Q: The target is a uracil-DNA glycosylase-like domain-containing protein from Succinivibrionaceae.

Target sequence: MRISGLKPFISQESEILILGSMPSIASIKDGFYYAHPQNRMWKIIAELAGVDELKTIEERKSAALKFHLAFFDVIESCEREGSLDSNIKAVKPNDINHLLLLYPKIKRVITNGNKAKNLFLTYNHNCKAEIIHLPSTSPANAGFSLDRLKKLYLPYLVCQD

Starting minibinder: DKLEKAMAIIGSLVKAGIRDSKKIEEVAIELRPALIMSDKEFDWLVDFAQEALDIYREKNGESSENQ

Here is the predicted structure of the unmutated complex.
Amino acid sequence: MRISGLKPFISQESEILILGSMPSIASIKDGFYYAHPQNRMWKIIAELAGVDELKTIEERKSAALKFHLAFFDVIESCEREGSLDSNIKAVKPNDINHLLLLYPKIKRVITNGNKAKNLFLTYNHNCKAEIIHLPSTSPANAGFSLDRLKKLYLPYLVCQD
Amino acid sequence: DKLEKAMAIIGSLVKAGIRDSKKIEEVAIELRPALIMSDKEFDWLVDFAQEALDIYREKNGESSENQ
């Protein structure tokens, strides 16, 4: 079965691209990135924004735009043999270097987790942006508490200047 | 809550070395009626299971039985 991810959430003012590996079921159905209720990404961005939480898609989009954050995935589409398959097949990757040409204010790409890191390095070469590899915000990454993830992510979620 | 219980079960199986996608999928399917999970809760469980498999396969797991 072939699954296709979300289009990028991005603007001409975006400065930091947060890059996941491939689309999740929840994000595809909800129509926005990191939709799992226990994913730590929006809790980290909530702290950046100085608010208690970012719950609605509208709140999340507004915070992302205010802090010049973009979201995308390395994988555009792939085939799976079942509902769960860690080994993706017939991969069609997104061209991140081309995206960076279209959005020249992006100076930093953050890969969210080792799968995103490895896939990014496999399909995108000679990327001009600063590449930062950070641990997965997924609740499955049990070795990383929310506080630990905040300490790792927040320094890279602010632009220079 | 039902999702947290299901995630704990799946996470423990993967940490214990059960990393076959088909076997983990079968467990998730059995948990759905056992815990009376909604379609949305089941989707979240499947997303979690996928991430758990990815993390332990890439890191060789956090337990000794994956060494």

A: All structures and outcomes here are computed predictions, unchecked by experiment.

Q: Binder S21 rests on target L84, and binder A52 grazes target A140. What does S21V+A52W do to predicted affinity?

A: It lowers it sharply. The binder has no reliably modelled placement, so contacts cannot explain the loss.

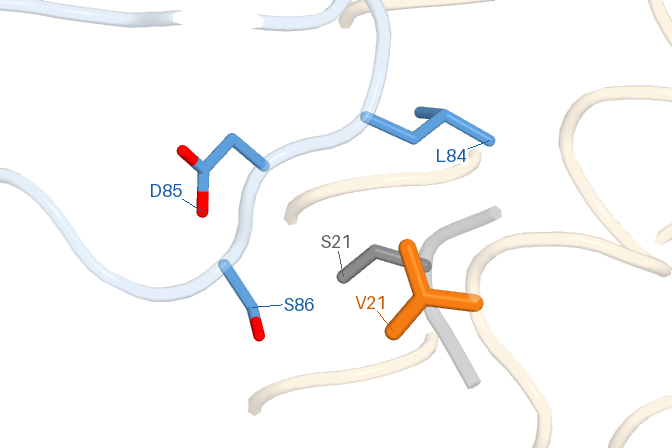
S21V beside target L84, D85 and S86, with the old side chain gray, the new one orange and target residues blue. Each close-up shows one of several predicted models, with close polar atoms joined by dashes; the text goes by what most predictions agree on, which may be fewer bonds.

Q: Binder D43 forms a salt bridge with target K29, while binder D47 hydrogen-bonds to the target backbone at I25 and A26. Does D43F+D47S enhance predicted binding?

A: No, it diminishes it. The phenylalanine lies against target I25, A26 and K29, while the serine hardly reaches the target. Losing either acid's polar contacts could be responsible.

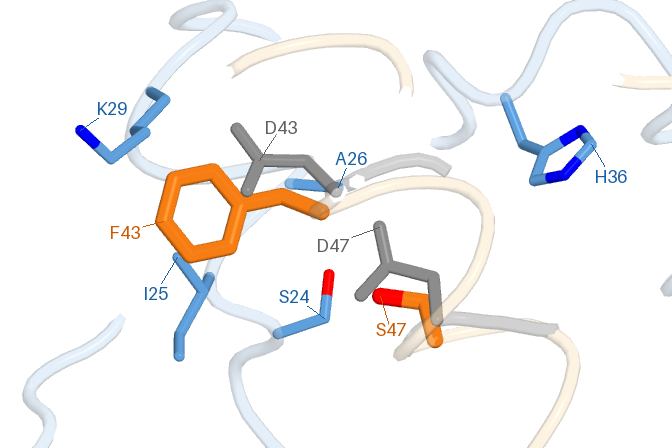
D43F+D47S with target S24, I25, A26 and K29.

Q: Binder R57 has no lasting target contact. How does R57W affect modelled affinity?

A: It leaves it about the same. Tryptophan meets target S86, apparently to little benefit, and the starting design remains the running best.

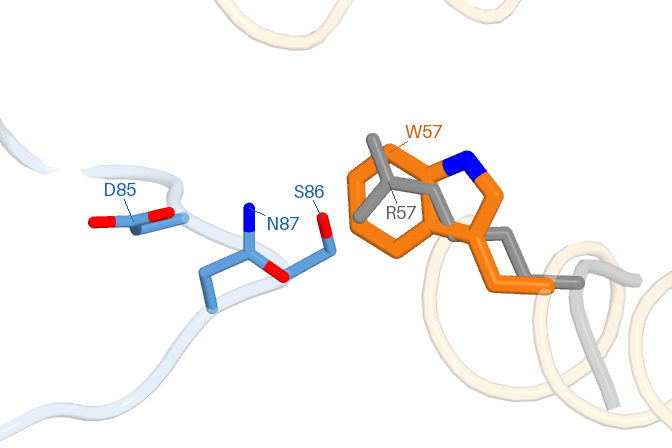
R57W with target D85, S86 and N87.

Q: Binder F48 sits on target P139 and A140; S64, in a binder loop, has no steady partner. Does F48Y+S64P bind less or more avidly in the prediction?

A: More avidly, so both edits carry forward. Tyrosine keeps the ring's contacts, and proline brushes target D85. The added hydroxyl or a stiffer loop might help, but the contacts offer no clear explanation.

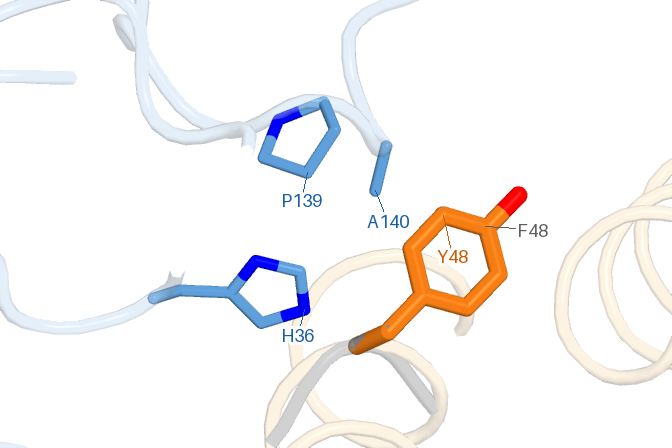
F48Y with target H36, P139 and A140.

Q: Binder S21 touches target L84, and binder I55 covers target A140 and N141. What does S21A+I55Q do to computed affinity?

A: It lowers it greatly. Alanine still touches target L84, but glutamine retains only N141. Lost nonpolar packing on target A140 is a plausible cause, though this candidate cannot separate the edits.

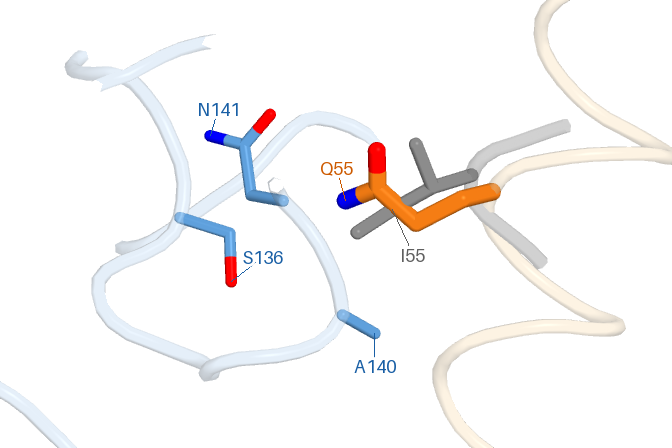
I55Q with target S136, A140 and N141.

Q: Binder E51 hydrogen-bonds to target S138. Is predicted binding enhanced by E51D?

A: Yes, and this candidate becomes the running best. Aspartate keeps the charge and the hydrogen bond. Its shorter side chain may give up less freedom of movement in making the same contact.

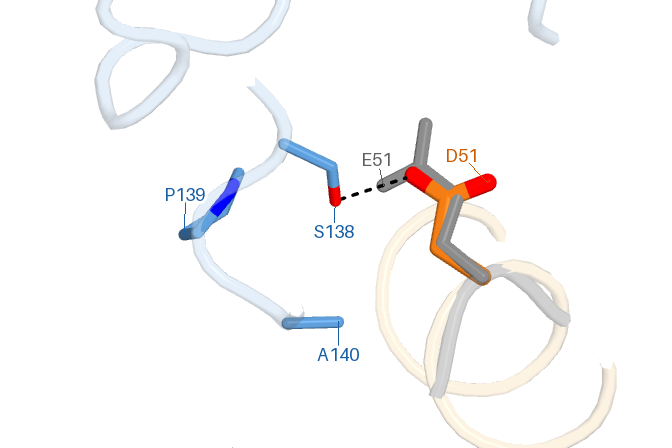
E51D with target S138, P139 and A140.

Q: Binder E4 skims target Q38, and binder V46 nestles against target I25, S83 and L84. How does E4D+V46L affect expected affinity?

A: It raises it, and both edits are kept. Aspartate hydrogen-bonds to target Q38, leucine keeps valine's partners, and binder D47 gains a hydrogen bond to target S24. The new bonds or fuller packing by leucine could account for the gain.

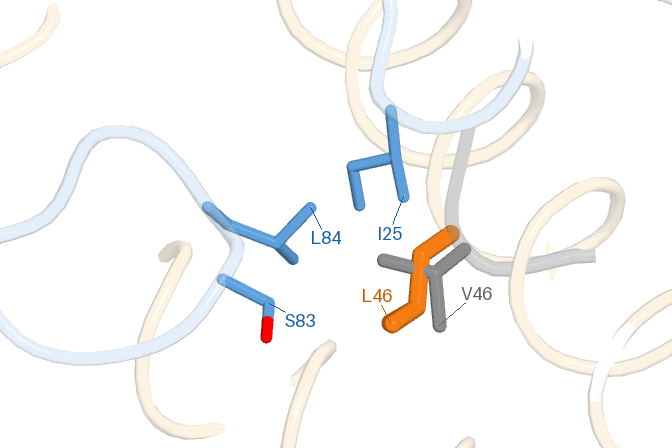
V46L with target I25, S83 and L84.

Q: Binder M7 contacts target H36, Q38 and P139. Binder W44 lies on target H36 and P37, with a backbone hydrogen bond to the former. Is M7S+W44Q predicted to bind less or more avidly than the running best?

A: Less avidly. Serine loses methionine's contacts, while glutamine keeps tryptophan's. Both edits remove nonpolar bulk, which probably weakens packing around target H36.

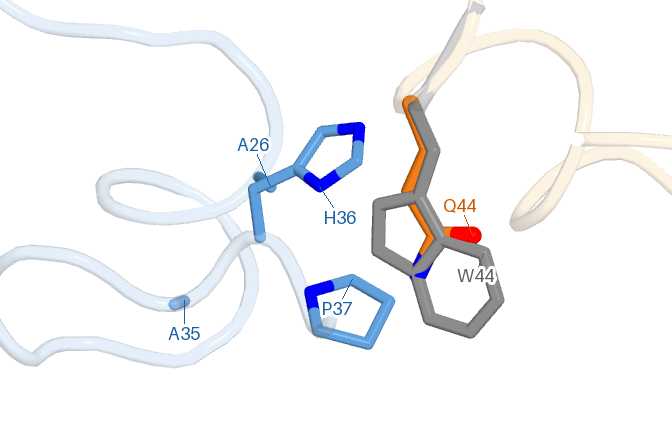
W44Q with target A35, H36 and P37.

Q: What does I55N do to predicted affinity, given that the binder's isoleucine rests on target A140 and N141?

A: It lowers it steeply. Asparagine scarcely reaches either, and binder S21 and Q50 lose hydrogen bonds to target D85. Together with the I55Q candidate, this suggests the position needs a hydrophobic side chain.

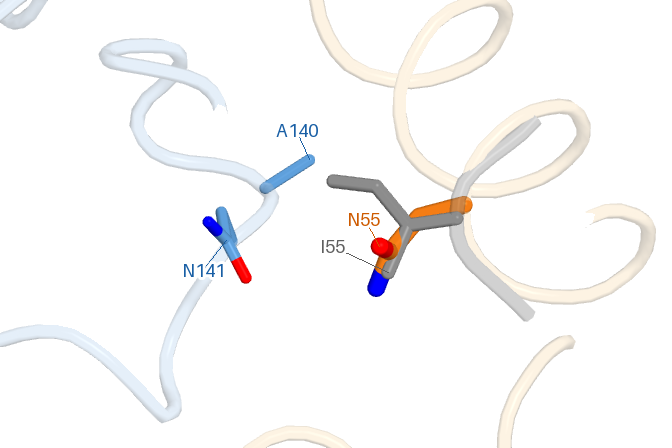
I55N with target A140 and N141.

Q: Binder D47 hydrogen-bonds to target S24 and the backbone of I25 and A26. Does D47L enhance modelled binding?

A: No, it diminishes it. Leucine touches target A26 and H36 without those bonds, and binder D43 and L46 lose contact with target I25. Aspartate probably caps the exposed backbone amides at the start of a target helix, a role that neither leucine nor the earlier serine fills.

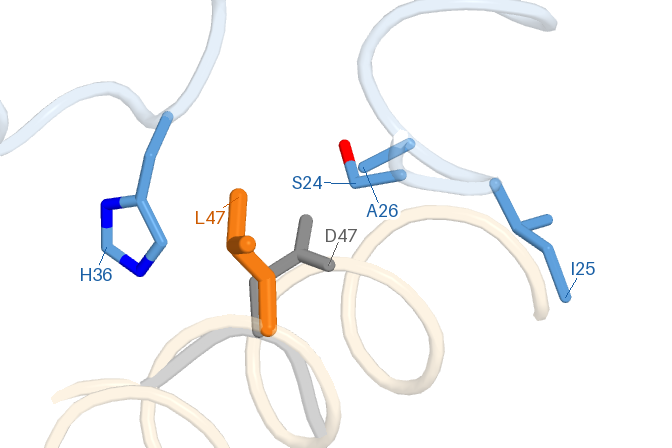
D47L with target S24, I25, A26 and H36.

Q: Binder A52 lightly touches target A140, and binder R57 now forms a salt bridge with target D85. How does A52E+R57Q affect computed affinity?

A: It reduces it. Glutamate presses on target A140, while glutamine only brushes target S86 and N87. Target D85 loses the salt bridge and its hydrogen bonds from binder S21 and Q50, which may explain the decline.

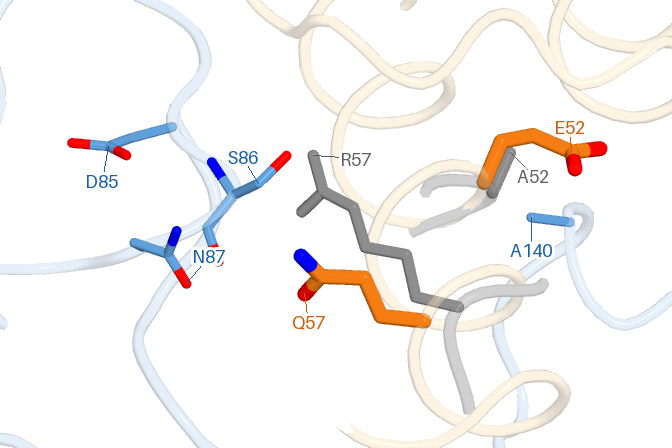
A52E+R57Q with target D85, S86, N87 and A140.

Q: Binder E25 lies along target G82 to L84, hydrogen-bonding to S83. Binder E58 touches target N114 and bonds to N118. Is E25Q+E58Q expected to bind less or more avidly?

A: Less avidly. The glutamines keep most of those partners, but hydrogen bonds to target D85 and S24 disappear elsewhere. These indirect losses, or the removal of negative charge, may matter.

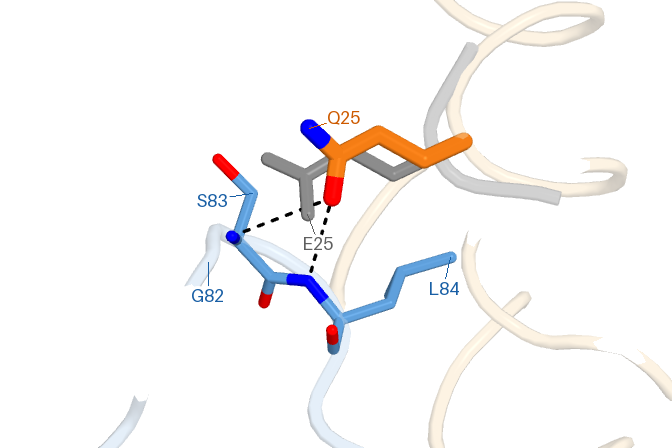
E25Q with target G82, S83 and L84.

Q: Binder L46 fits against target I25, S83 and L84, while binder R57 pairs with target D85. What does L46S+R57T do to predicted affinity?

A: It lowers it. Serine just grazes target I25 and L84, and threonine skims target S86. Hydrophobic packing and the salt bridge go together, so either loss could be the cause.

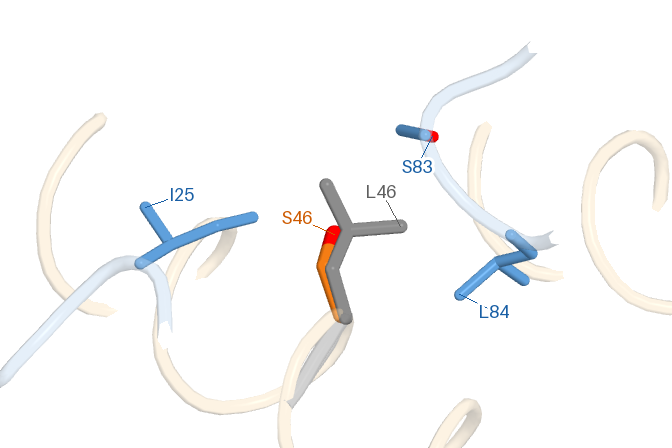
L46S with target I25, S83 and L84.

Q: Binder M7 meets target H36, Q38 and P139; binder D43 touches target I25 and pairs with K29. Is computed binding enhanced by M7L+D43F?

A: No, it is greatly diminished. Leucine makes only glancing contact with target H36 and Q38, and phenylalanine keeps aspartate's neighbours without the salt bridge. Branched leucine may lack methionine's reach, though neither edit is tested alone.

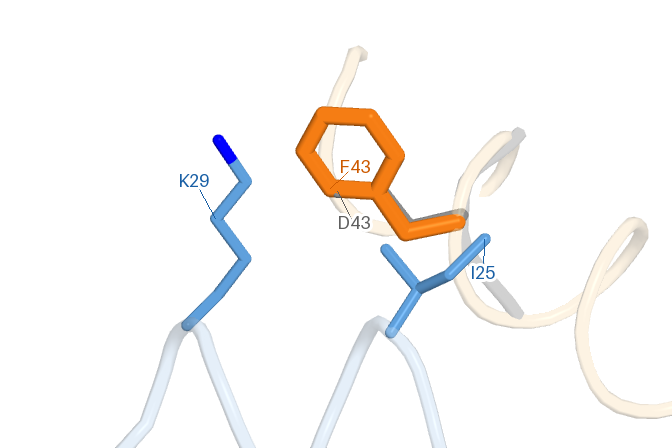
D43F with target I25 and K29.

Q: Binder E25 hydrogen-bonds to target S83, while E65, in the binder's tail, has no steady contact. How does E25D+E65W affect modelled affinity?

A: It leaves it essentially unchanged, and neither edit is kept. Aspartate touches only target L84, while tryptophan reaches target M22, I88, K115 and L119. The changes may cancel, or both may matter little.

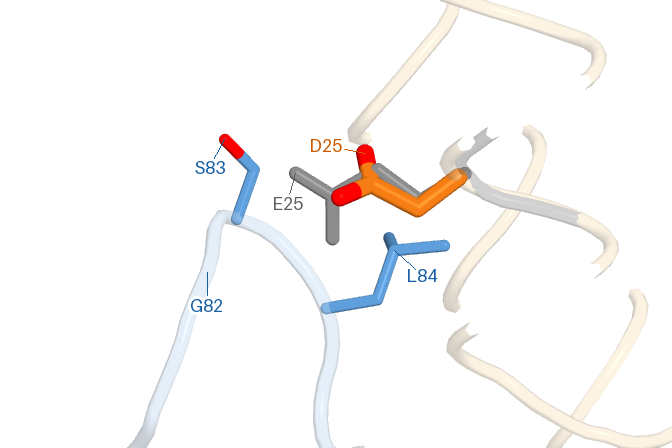
E25D with target G82, S83 and L84.

Q: Binder D54 forms a salt bridge with target K115 but sits near the like-charged target D85. Is D54Y predicted to bind less or more avidly?

A: About equally, so the running best stands. Tyrosine lies against target N114 and K115 and hydrogen-bonds to N118. These contacts and the relieved repulsion may offset the lost salt bridge.

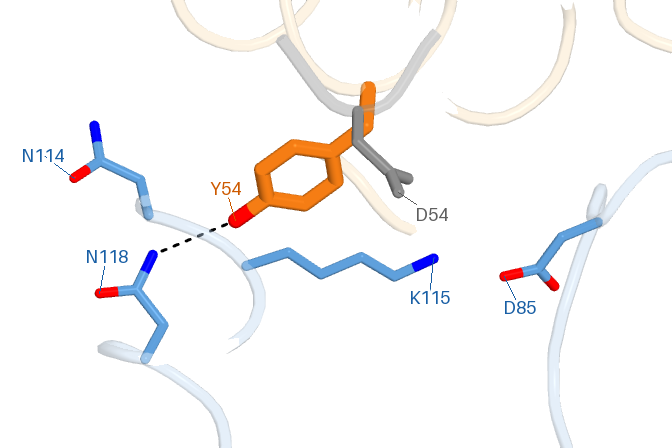
D54Y with target D85, N114, K115 and N118.

Q: What does E25M do to expected affinity, replacing the binder glutamate that hydrogen-bonds to target S83?

A: Nothing meaningful, and glutamate stays. Methionine rests on target S83 and L84 without hydrogen bonds, suggesting that those bonds are dispensable or that packing can replace them.

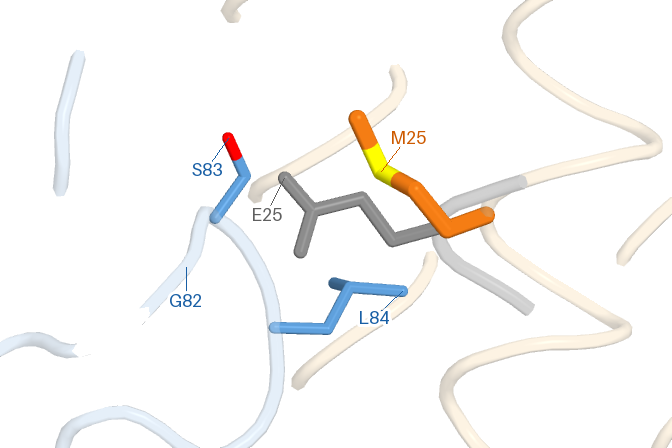
E25M with target G82, S83 and L84.

Q: Binder Y48 covers target P139 and A140, and binder Q50 hydrogen-bonds to the backbone and side chain of target D85. Does Y48F+Q50Y enhance predicted binding?

A: No, it diminishes it. Phenylalanine keeps the same partners, while the new tyrosine trades target D85 for R80, L84 and a hydrogen bond to K115. Losing the bonds to target D85 may hurt, but Y48F also reverses part of an earlier favorable pair.

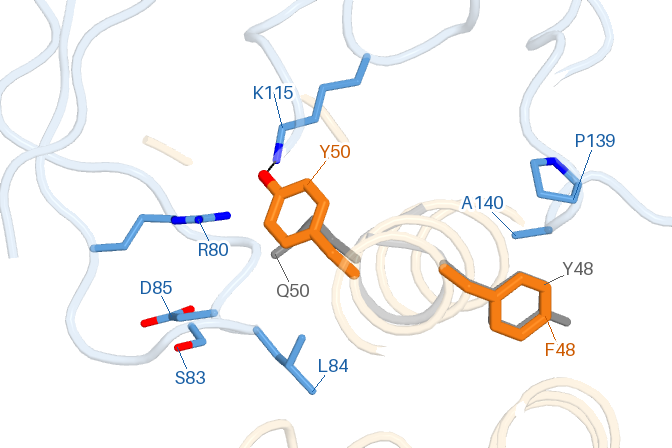
Y48F+Q50Y with target R80, L84, D85, K115, P139 and A140.

Q: Which design is best overall?

A: The one carrying E4D+V46L+F48Y+E51D+S64P. It is predicted to bind far better than the start, with a confidently modelled interface.

Final sequence: DKLDKAMAIIGSLVKAGIRDSKKIEEVAIELRPALIMSDKEFDWLLDYAQDALDIYREKNGESPENQ

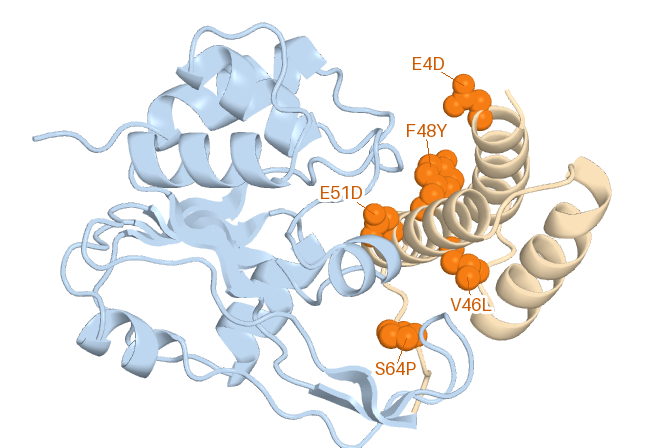
The final complex, with the target pale blue, the binder pale orange and side chains that differ from the start as orange spheres.

Q: What does this target want from a binder?

A: The predictions favor an interface carried mainly by the binder's third helix. Single edits give the clearest evidence: hydrophobic I55 on target A140 and N141, D47 accepting hydrogen bonds from the backbone of target I25 and A26, and the short acid D51 at target S138.

Paired edits suggest, less firmly, keeping nonpolar bulk at binder M7, W44 and L46, an aromatic ring at Y48, and D4 facing target Q38. They also support binder D43 opposite target K29, and binder Q50 and R57 around target D85. Binder positions 25 and 54 tolerate some substitution.

The predictions argue against polar amides at binder position 55, leucine at 47, and shrinking the hydrophobic contacts. Adding an aromatic residue just to touch more of the target brings no dependable gain.